The binder, a nanobody, covers a surface of β-strands and a neighbouring loop on a CobW C-terminal domain-containing protein from Alphaproteobacteria. Arginines and a lysine lie among nonpolar side chains there.

Target: MLLGLAAAAEDDLDSRPSHHDDEDEHDHDDFETFSLDFAAVPEPQALVARLEPVIAAHDILRIKGFVAVEGKTMRLVVQAVGGRVQHYYDRDWQPGEGHTSRLVVIGQQGLDQAAISAAITDRN

Starting nanobody: QVQLQESGGGLVQAGGSLRLSCAASGSISSDSDMGWYRQAPGKEREFVAGILFPGLPLYADSVKGRFTISRDNAKNTVYLQMNSLKPEDTAVYYCAVAGPGDSIIEGGYRGIRIYWGQGTQVTVSS

The two are predicted to dock like this:
């Protein structure tokens, strides 16, 4: 027969579903994500500065990824959590990696992906 | 430098539950993403669920509402509670930890560093 289920699984998620007022029920399981690719940038500080208002204008929870910077051999890691944007060079680009940028955006369901992408890449 | 020890896979009938565990050791940053991918026969490896720094749970659409991911930071262990299992959940499940600077949900993208476990088989019989 059926092997023993791991049925000792805890009853449910720890979410105390009705503890909440009304905000948590709408948010717990409705995250969405998308990725955007773009070319190396000449001025990484300008990109980093654009992220803060984009996060404030949308329901973005995290942005993370790497940015190619014109004239630099190292990849620039960018991470934005809680409205703070951190960036640092973490390693050299390896042979065979494109010298291109890619960011992953995670937020609440209903992200305006086109608007966010345009704002991050300054392509309006 | 990162070692991943998976457990909890097995055979279960549809509608049943399993809980996967993955203990990670070695050089693991507290801000690393941890999670699970799976690969069914003849298919590409796909993201299942992750705990993304600073603690955001993210799920593939196919498992939302049925699977729950959690992490014990003191033990560097990630868990996947899988309920209401379906035959299409049959796959080898791989623990995954993203390297510094990388996102776990980009596990198939060139240049992203993911440390993989050896996999644990989950088989859901109808």
């Amino acid at each position: 027969m059926l092997l023993g289920l791991a049925a000792a699984a805890e009853d449910d998620l720890d979410s105390r579903p009705s503890h909440h007022d009304d905000e948590d029920e709408h948010d717990h399981d409705d995250f969405e994500t998308f990725s955007l690719d773009f070319a190396a940038v000449p001025e990484p500080q300008a990109l980093v500065a654009r992220l803060e208002p984009v996060i404030a204008a949308h329901d973005i929870l995290r942005i993370k990824g790497f940015v190619a910077v014109e004239g630099k051999t190292m990849r620039l890691v960018v991470q934005a959590v809680g409205g703070r944007v951190q960036h640092y060079y973490d390693r050299d680009w390896q042979p065979g990696e494109g010298h291109t940028s890619r960011l992953v955006v995670i937020g609440q369901q209903g992200l305006d992906q086109a608007a966010i992408s345009a704002a991050i890449t300054d392509r309006n | 430098q990162v070692q991943l020890q998976e457990s909890g896979g097995g055979l279960v009938q549809a509608g049943g539950s399993l809980r996967l565990s993955c203990a990670a050791s070695g050089s693991i940053s507290s801000d690393s993403d941890m999670g699970w991918y799976r690969q069914a026969p003849g298919k590409e490896r796909e993201f299942v669920a992750g705990i993304l720094f600073p603690g955001l749970p993210l799920y593939a659409d196919s498992v939302k509402g049925r699977f729950t991911i959690s992490r014990d930071n003191a033990k560097n262990t990630v868990y996947l509670q899988m309920n209401s299992l379906k035959p299409e959940d049959t796959a080898v499940y791989y623990c995954a930890v993203a390297g510094p600077g990388d996102s776990i949900i980009e596990g198939g993208y060139r240049g992203i560093r993911i440390y993989w476990g050896q996999g644990t088989q989950v088989t859901v019989s109808s």

All structures and binding outcomes here are computed, not measured. Numbering runs sequentially along each chain, without an antibody scheme. Changes are always in the binder, and target residues are marked as such. Each mutant is built on and compared with the current lead, initially the starting nanobody.

What happens with D33->N and P54->F? D33 in CDR1 forms a salt bridge with target R62, and P54 in CDR2 rests against target V81.

Result: a large predicted loss, with no reliable pose. Asparagine removes the charge that pairs with arginine, and phenylalanine replaces a compact, rigid residue with a bulky one. Either could be responsible.

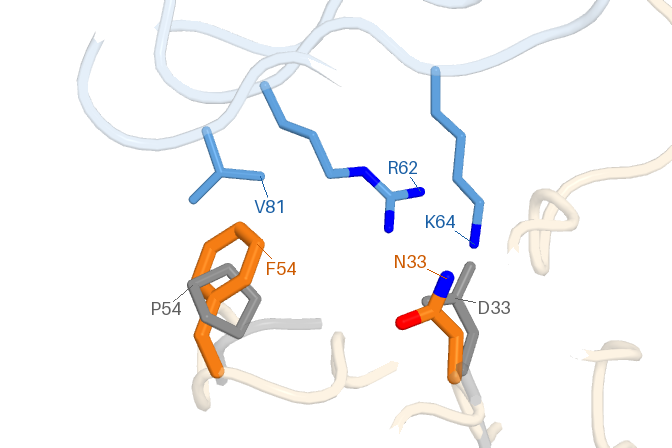
D33->N and P54->F near target R62, K64 and V81, with old side chains gray, new ones orange and target residues blue. The close-ups each come from a single predicted structure, whose polar contacts are dashed; the text follows the consensus of the predictions, so the two can differ.

How do L52->E and L58->N fare in CDR2? L52 lies against target R62, while L58 grazes target F31 and T33.

Result: computed binding goes down sharply, and the model cannot place the binder with confidence. Glutamate might seem a natural partner for arginine, but these leucines may supply nonpolar contact that polar groups cannot replace.

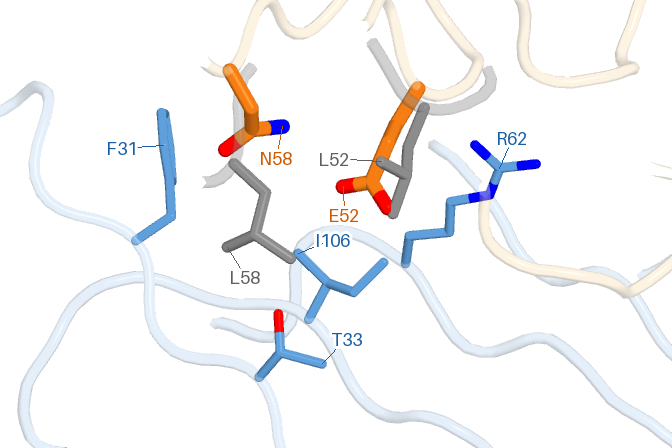
L52->E and L58->N with target F31, T33, R62 and I106.

What about Y109->R and R110->K in CDR3? Y109 hydrogen-bonds to target D37 and contacts target F66 and R102. R110 lies against target G96 and hydrogen-bonds to its backbone.

Result: the mutant outperforms in silico and becomes the current lead. In a shifted pose, R109 rests on target R102 despite their like charges, and K110 still touches target G96. Both old hydrogen bonds disappear, as does one from the backbone of D102 to target K64. These contacts do not explain the gain.

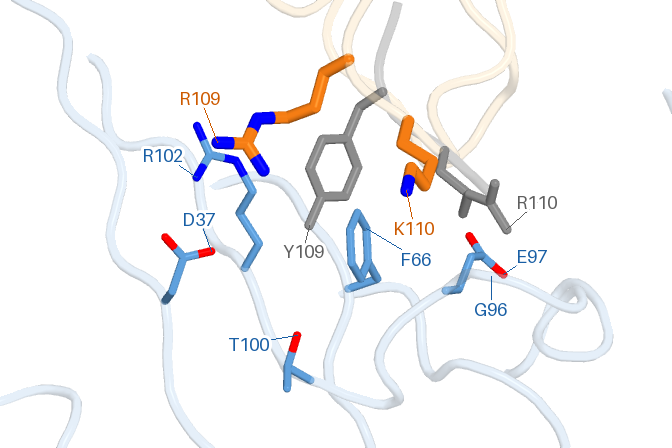
Y109->R and R110->K with target D37, F66, G96 and R102.

Does S27->V matter? This CDR1 serine has no steady contact with the target.

Result: computed binding is essentially unchanged, and the current lead stays. Valine makes no steady contact either, which probably explains the tolerance, although the pose shifts and binder L56 meets target F31.

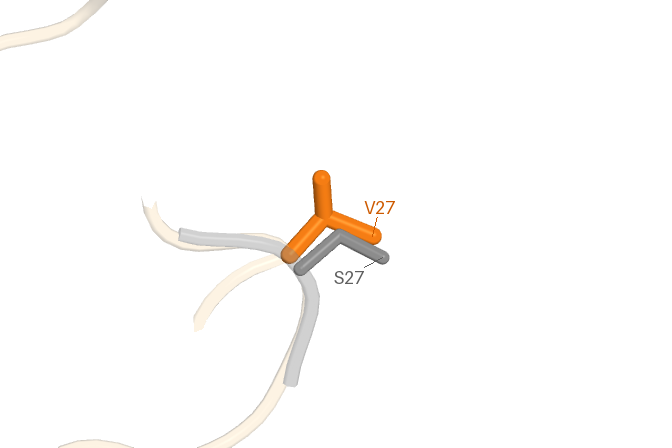
S27->V, with no target residue close enough to be drawn.

What do L52->S and L58->I do? In the current lead, L52 contacts target R62 and I106, and L58 only brushes target F31 and T33.

Result: a predicted loss. S52 hydrogen-bonds to target R62, I58 reaches target I106, and D33 gains a salt bridge with target K64. However, the shifted pose costs F53 its contact with target Q79 and S103 its hydrogen bond to target R62, and brings binder R113 near the like-charged target R91. The new polar bonds apparently do not make up for this.

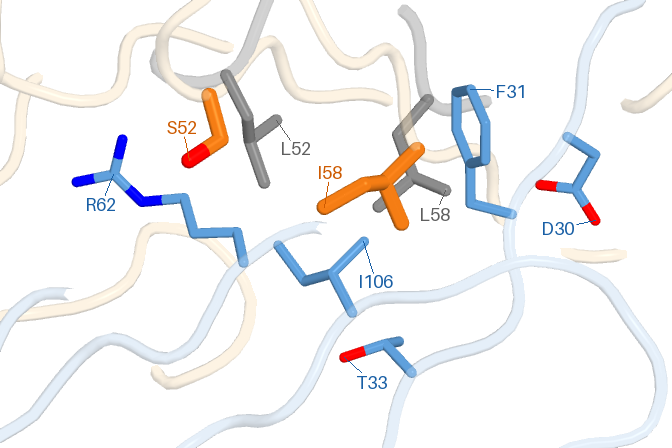
L52->S and L58->I with target F31, T33, R62 and I106.

How does a mutant with S30->G, A98->L, R113->Y and Y115->A compare? S30 in CDR1 skims target L5, and the others, all in CDR3, make no steady target contact.

Result: it underperforms badly in silico and yields no dependable pose. Lost contacts explain little here. These residues may support the loop shapes, though no single change can be blamed.

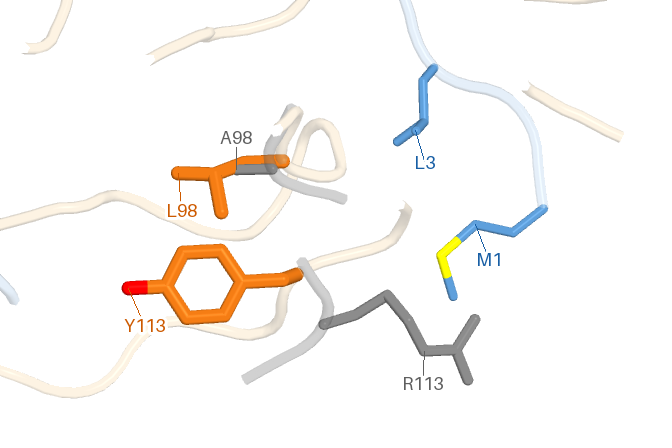
A98->L and R113->Y with target M1 and L3.

What does L52->N do alone? The leucine sits against target R62 and I106.

Result: computed binding falls steeply, with no trustworthy pose. Asparagine is close to leucine in size but polar. Together with the glutamate and serine mutants, this suggests that position 52 needs a nonpolar side chain against the target's isoleucine and the hydrocarbon stem of its arginine.

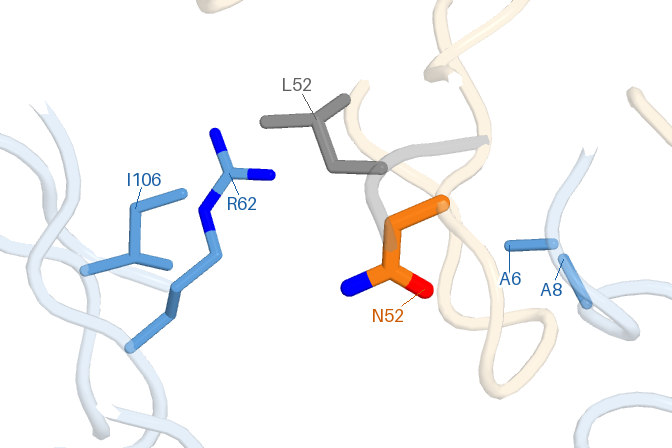
L52->N with target A6, A8, R62 and I106.

Where do S32->N, I105->L, K110->R and G111->H take the design? S32 in CDR1 has no steady contact. In CDR3, I105 contacts target T33 and V104, K110 touches target G96, and the G111 backbone hydrogen-bonds to target R91.

Result: a predicted gain, and all four changes enter the current lead. H111 keeps the backbone bond, hydrogen-bonds to target Q94 and leans on target E97. L105 contacts target T33 and I106, while N32 and R110 have no steady partners. As the pose shifts, L56 reaches target I106, D102 regains its backbone bond to target K64, and P57 leaves target F31. Histidine's reach into the target loop is a plausible contributor, but its effect is not isolated.

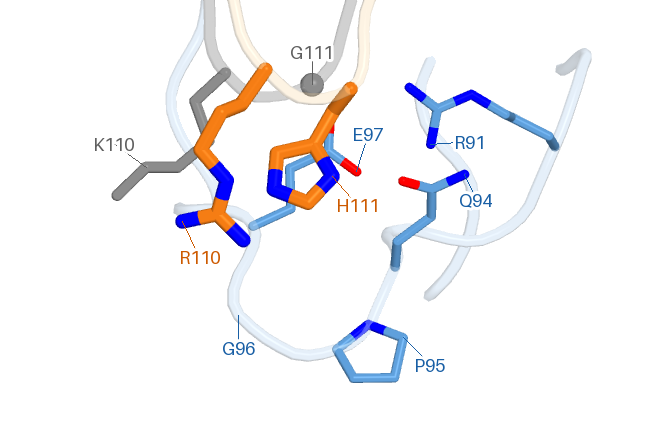
G111->H and K110->R with target R91, Q94, G96 and E97.

What follows from F53->V and L56->F in CDR2? F53 covers target Q79 and V81, and its backbone hydrogen-bonds to target R62. L56 contacts target L61 and I106.

Result: the predicted loss is large. V53 keeps only the backbone bond, and F56 moves over to target V81 and G82. The shift also breaks the backbone bonds from P100 to target K64 and from H111 to target R91. Both new residues are hydrophobic, so shape probably matters as well as chemistry.

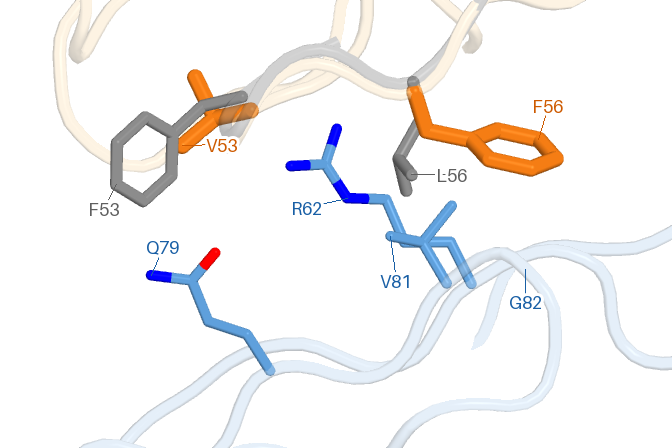
F53->V and L56->F with target R62, Q79, V81 and G82.

What is the effect of D31->N, Y59->K, G101->W and R109->Y? D31 grazes target K64, and Y59 has no steady contact. G101 lightly touches target K64, G65, R75, V77, Y88 and D90, while R109 lies on target R102.

Result: computed binding drops far below that of the current lead, and no convincing pose emerges. Tryptophan may not fit where glycine is so closely surrounded, though the other changes could contribute.

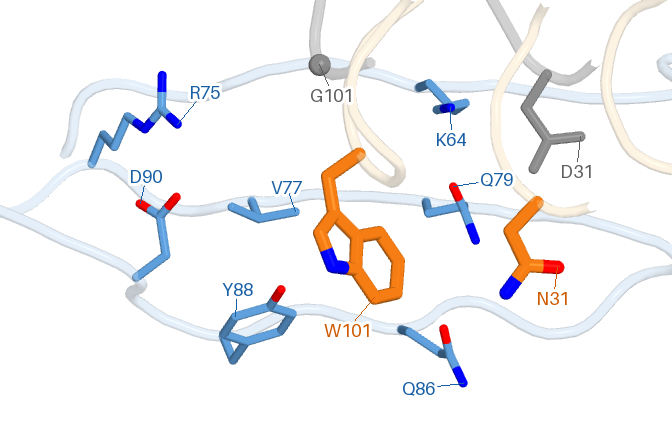
D31->N and G101->W with target K64, R75, V77, Y88 and D90.

And Y59->V by itself? This CDR2 tyrosine makes no steady contact with the target.

Result: computed binding goes up, and the change is carried into the current lead. The pose shifts, but valine has no steady partner either. The benefit may be indirect, since the contacts do not account for it.

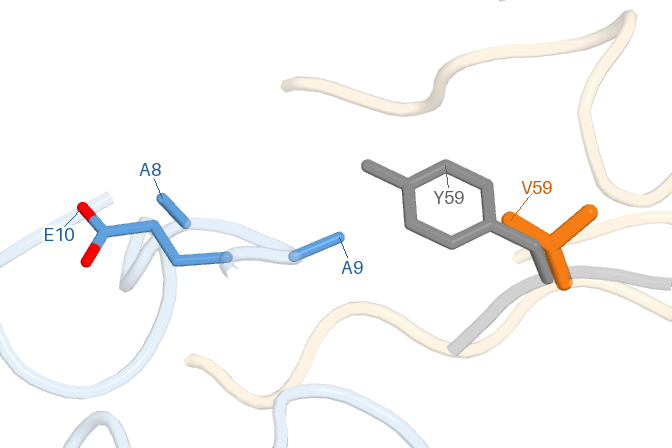
Y59->V with target A8, A9 and E10.

How does the interface respond to G55->P, L56->M, P57->G and D102->A? G55 has no steady contact, L56 touches target L5, L61 and I106, and P57 is back against target F31. D102 forms a salt bridge with target R75 and a backbone hydrogen bond with target K64.

Result: a heavy predicted loss, without a reliable pose. Exchanging glycines and prolines could reshape CDR2, and alanine cannot form the salt bridge. These effects cannot be separated.

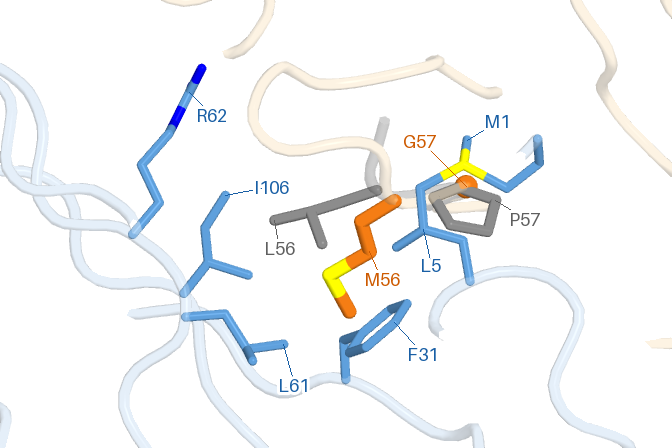
L56->M and P57->G with target L5, F31, L61 and I106.

What comes of G101->W with H111->Y? G101 brushes target K64, R75, V77, Y88 and D90. H111 hydrogen-bonds to target R91 and Q94 and contacts target E97.

Result: the mutant underperforms by a wide margin in silico, and its placement is uncertain. Both mutants carrying W101 fare this way, which is consistent with crowding, although tyrosine could also disturb the loop contacts.

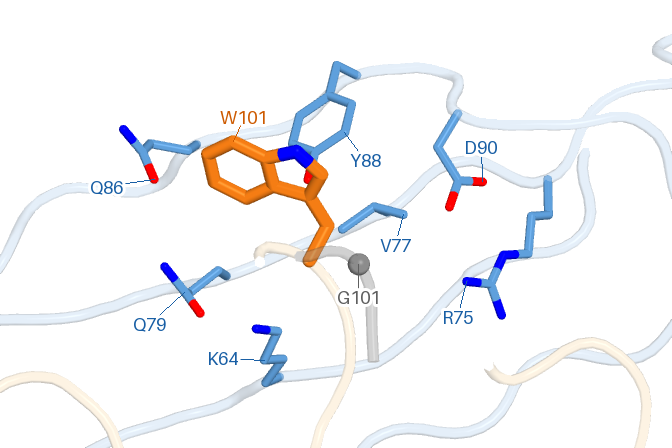
G101->W with target K64, R75, V77, Y88 and D90.

What if I51->M, F53->E, P100->E and D102->H are combined? I51 has no steady contact, while F53 covers target Q79 and V81 and bonds through its backbone to target R62. The P100 and D102 backbones bond to target K64, and D102 pairs with target R75.

Result: computed binding goes down, and the binder adopts a different pose. E100 forms salt bridges with target R75 and R91 and touches target F66, but sits near the like-charged target D90. E53 makes backbone bonds to target R62 and K64, H102 only grazes target R62, and M51 has no steady partner. The new charge pairs seem not to repay the loss of the aromatic contact and the D102 interactions.

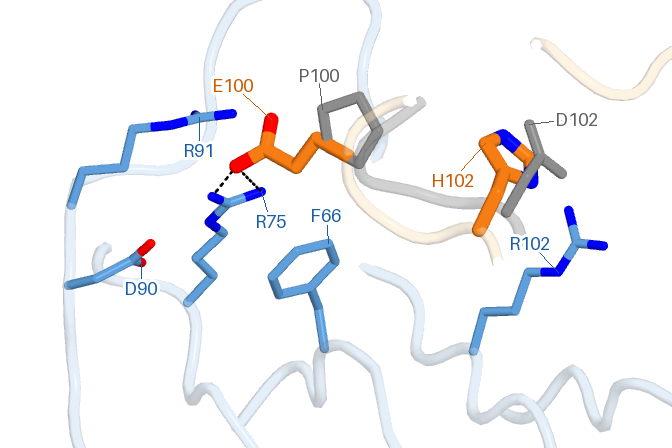
P100->E and D102->H with target F66, R75, D90 and R91.

How do D33->Y, P57->L, D102->Q and R109->D perform together? D33 and D102 form salt bridges with target R62 and R75, respectively, and D102 also bonds to target K64. P57 rests on target F31, and R109 on target R102.

Result: a large predicted loss, with no well-defined pose. D109 could in principle attract target R102, but removing both existing salt bridges may outweigh any benefit.

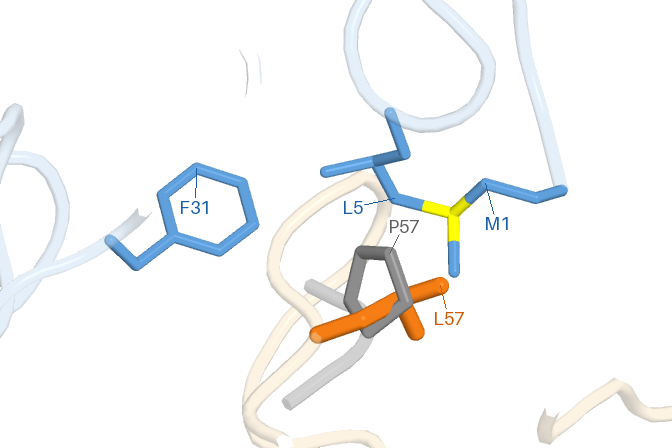
P57->L with target M1, L5 and F31.

What about D102->Q with L105->Y? D102 holds target R75 by charge and target K64 through its backbone, while L105 contacts target T33 and I106.

Result: computed binding goes down markedly, and the model settles on no clear pose. Glutamine lacks the negative charge, and tyrosine may be too bulky. Every mutant replacing D102 underperforms in silico, though none changes it alone.

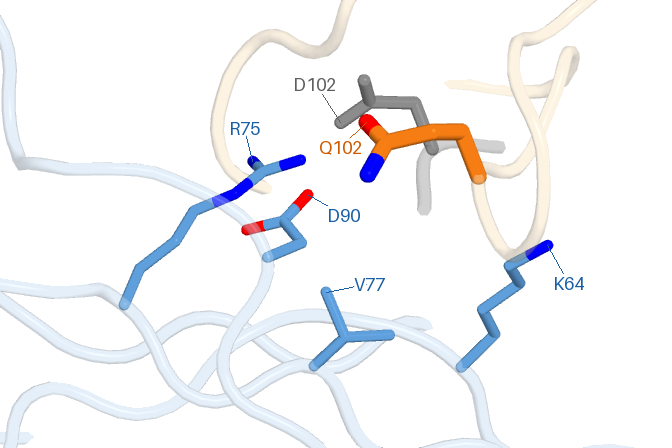
D102->Q with target K64, R75, V77 and D90.

The best design overall is the Y59->V mutant, which also carries S32->N, I105->L, Y109->R and G111->H, with position 110 back to arginine. It far outperforms the starting nanobody in silico, and its interface is predicted with confidence.

Final nanobody: QVQLQESGGGLVQAGGSLRLSCAASGSISSDNDMGWYRQAPGKEREFVAGILFPGLPLVADSVKGRFTISRDNAKNTVYLQMNSLKPEDTAVYYCAVAGPGDSILEGGRRHIRIYWGQGTQVTVSS

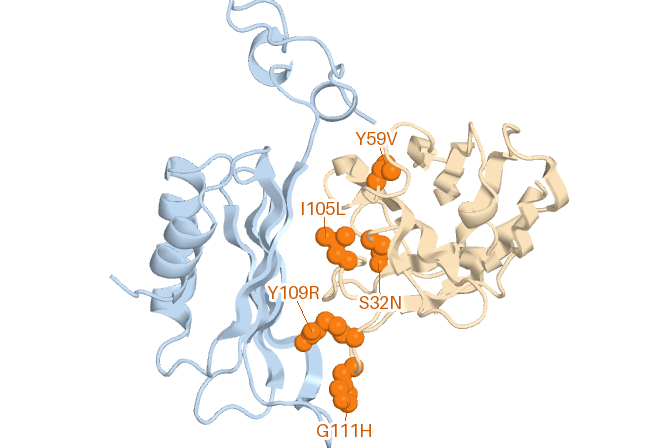
The final complex, with the target pale blue, the binder pale orange and side chains that differ from the start as orange spheres.

For this target, the predictions favor a nonpolar CDR2 surface, with L52 on target R62, F53 and P54 over target V81, and L56, P57 and L58 on the patch around target F31, L61 and I106. In CDR3, they favor L105 against target T33 and I106, I112 on target F66, and a small residue at 101.

Around these, the favored design sets acidic side chains against target arginines: D33 with target R62, D102 with target R75, and E106 with target R102. S103 hydrogen-bonds to target R62, and H111 reaches target R91, Q94 and E97. R109 and V59 belong to it too, though their contacts do not show why.

The predictions most directly disfavor a polar residue at 52. From combined changes, they also argue against tryptophan at 101, losing the ring at 53, and removing the negative charge at 33 or 102.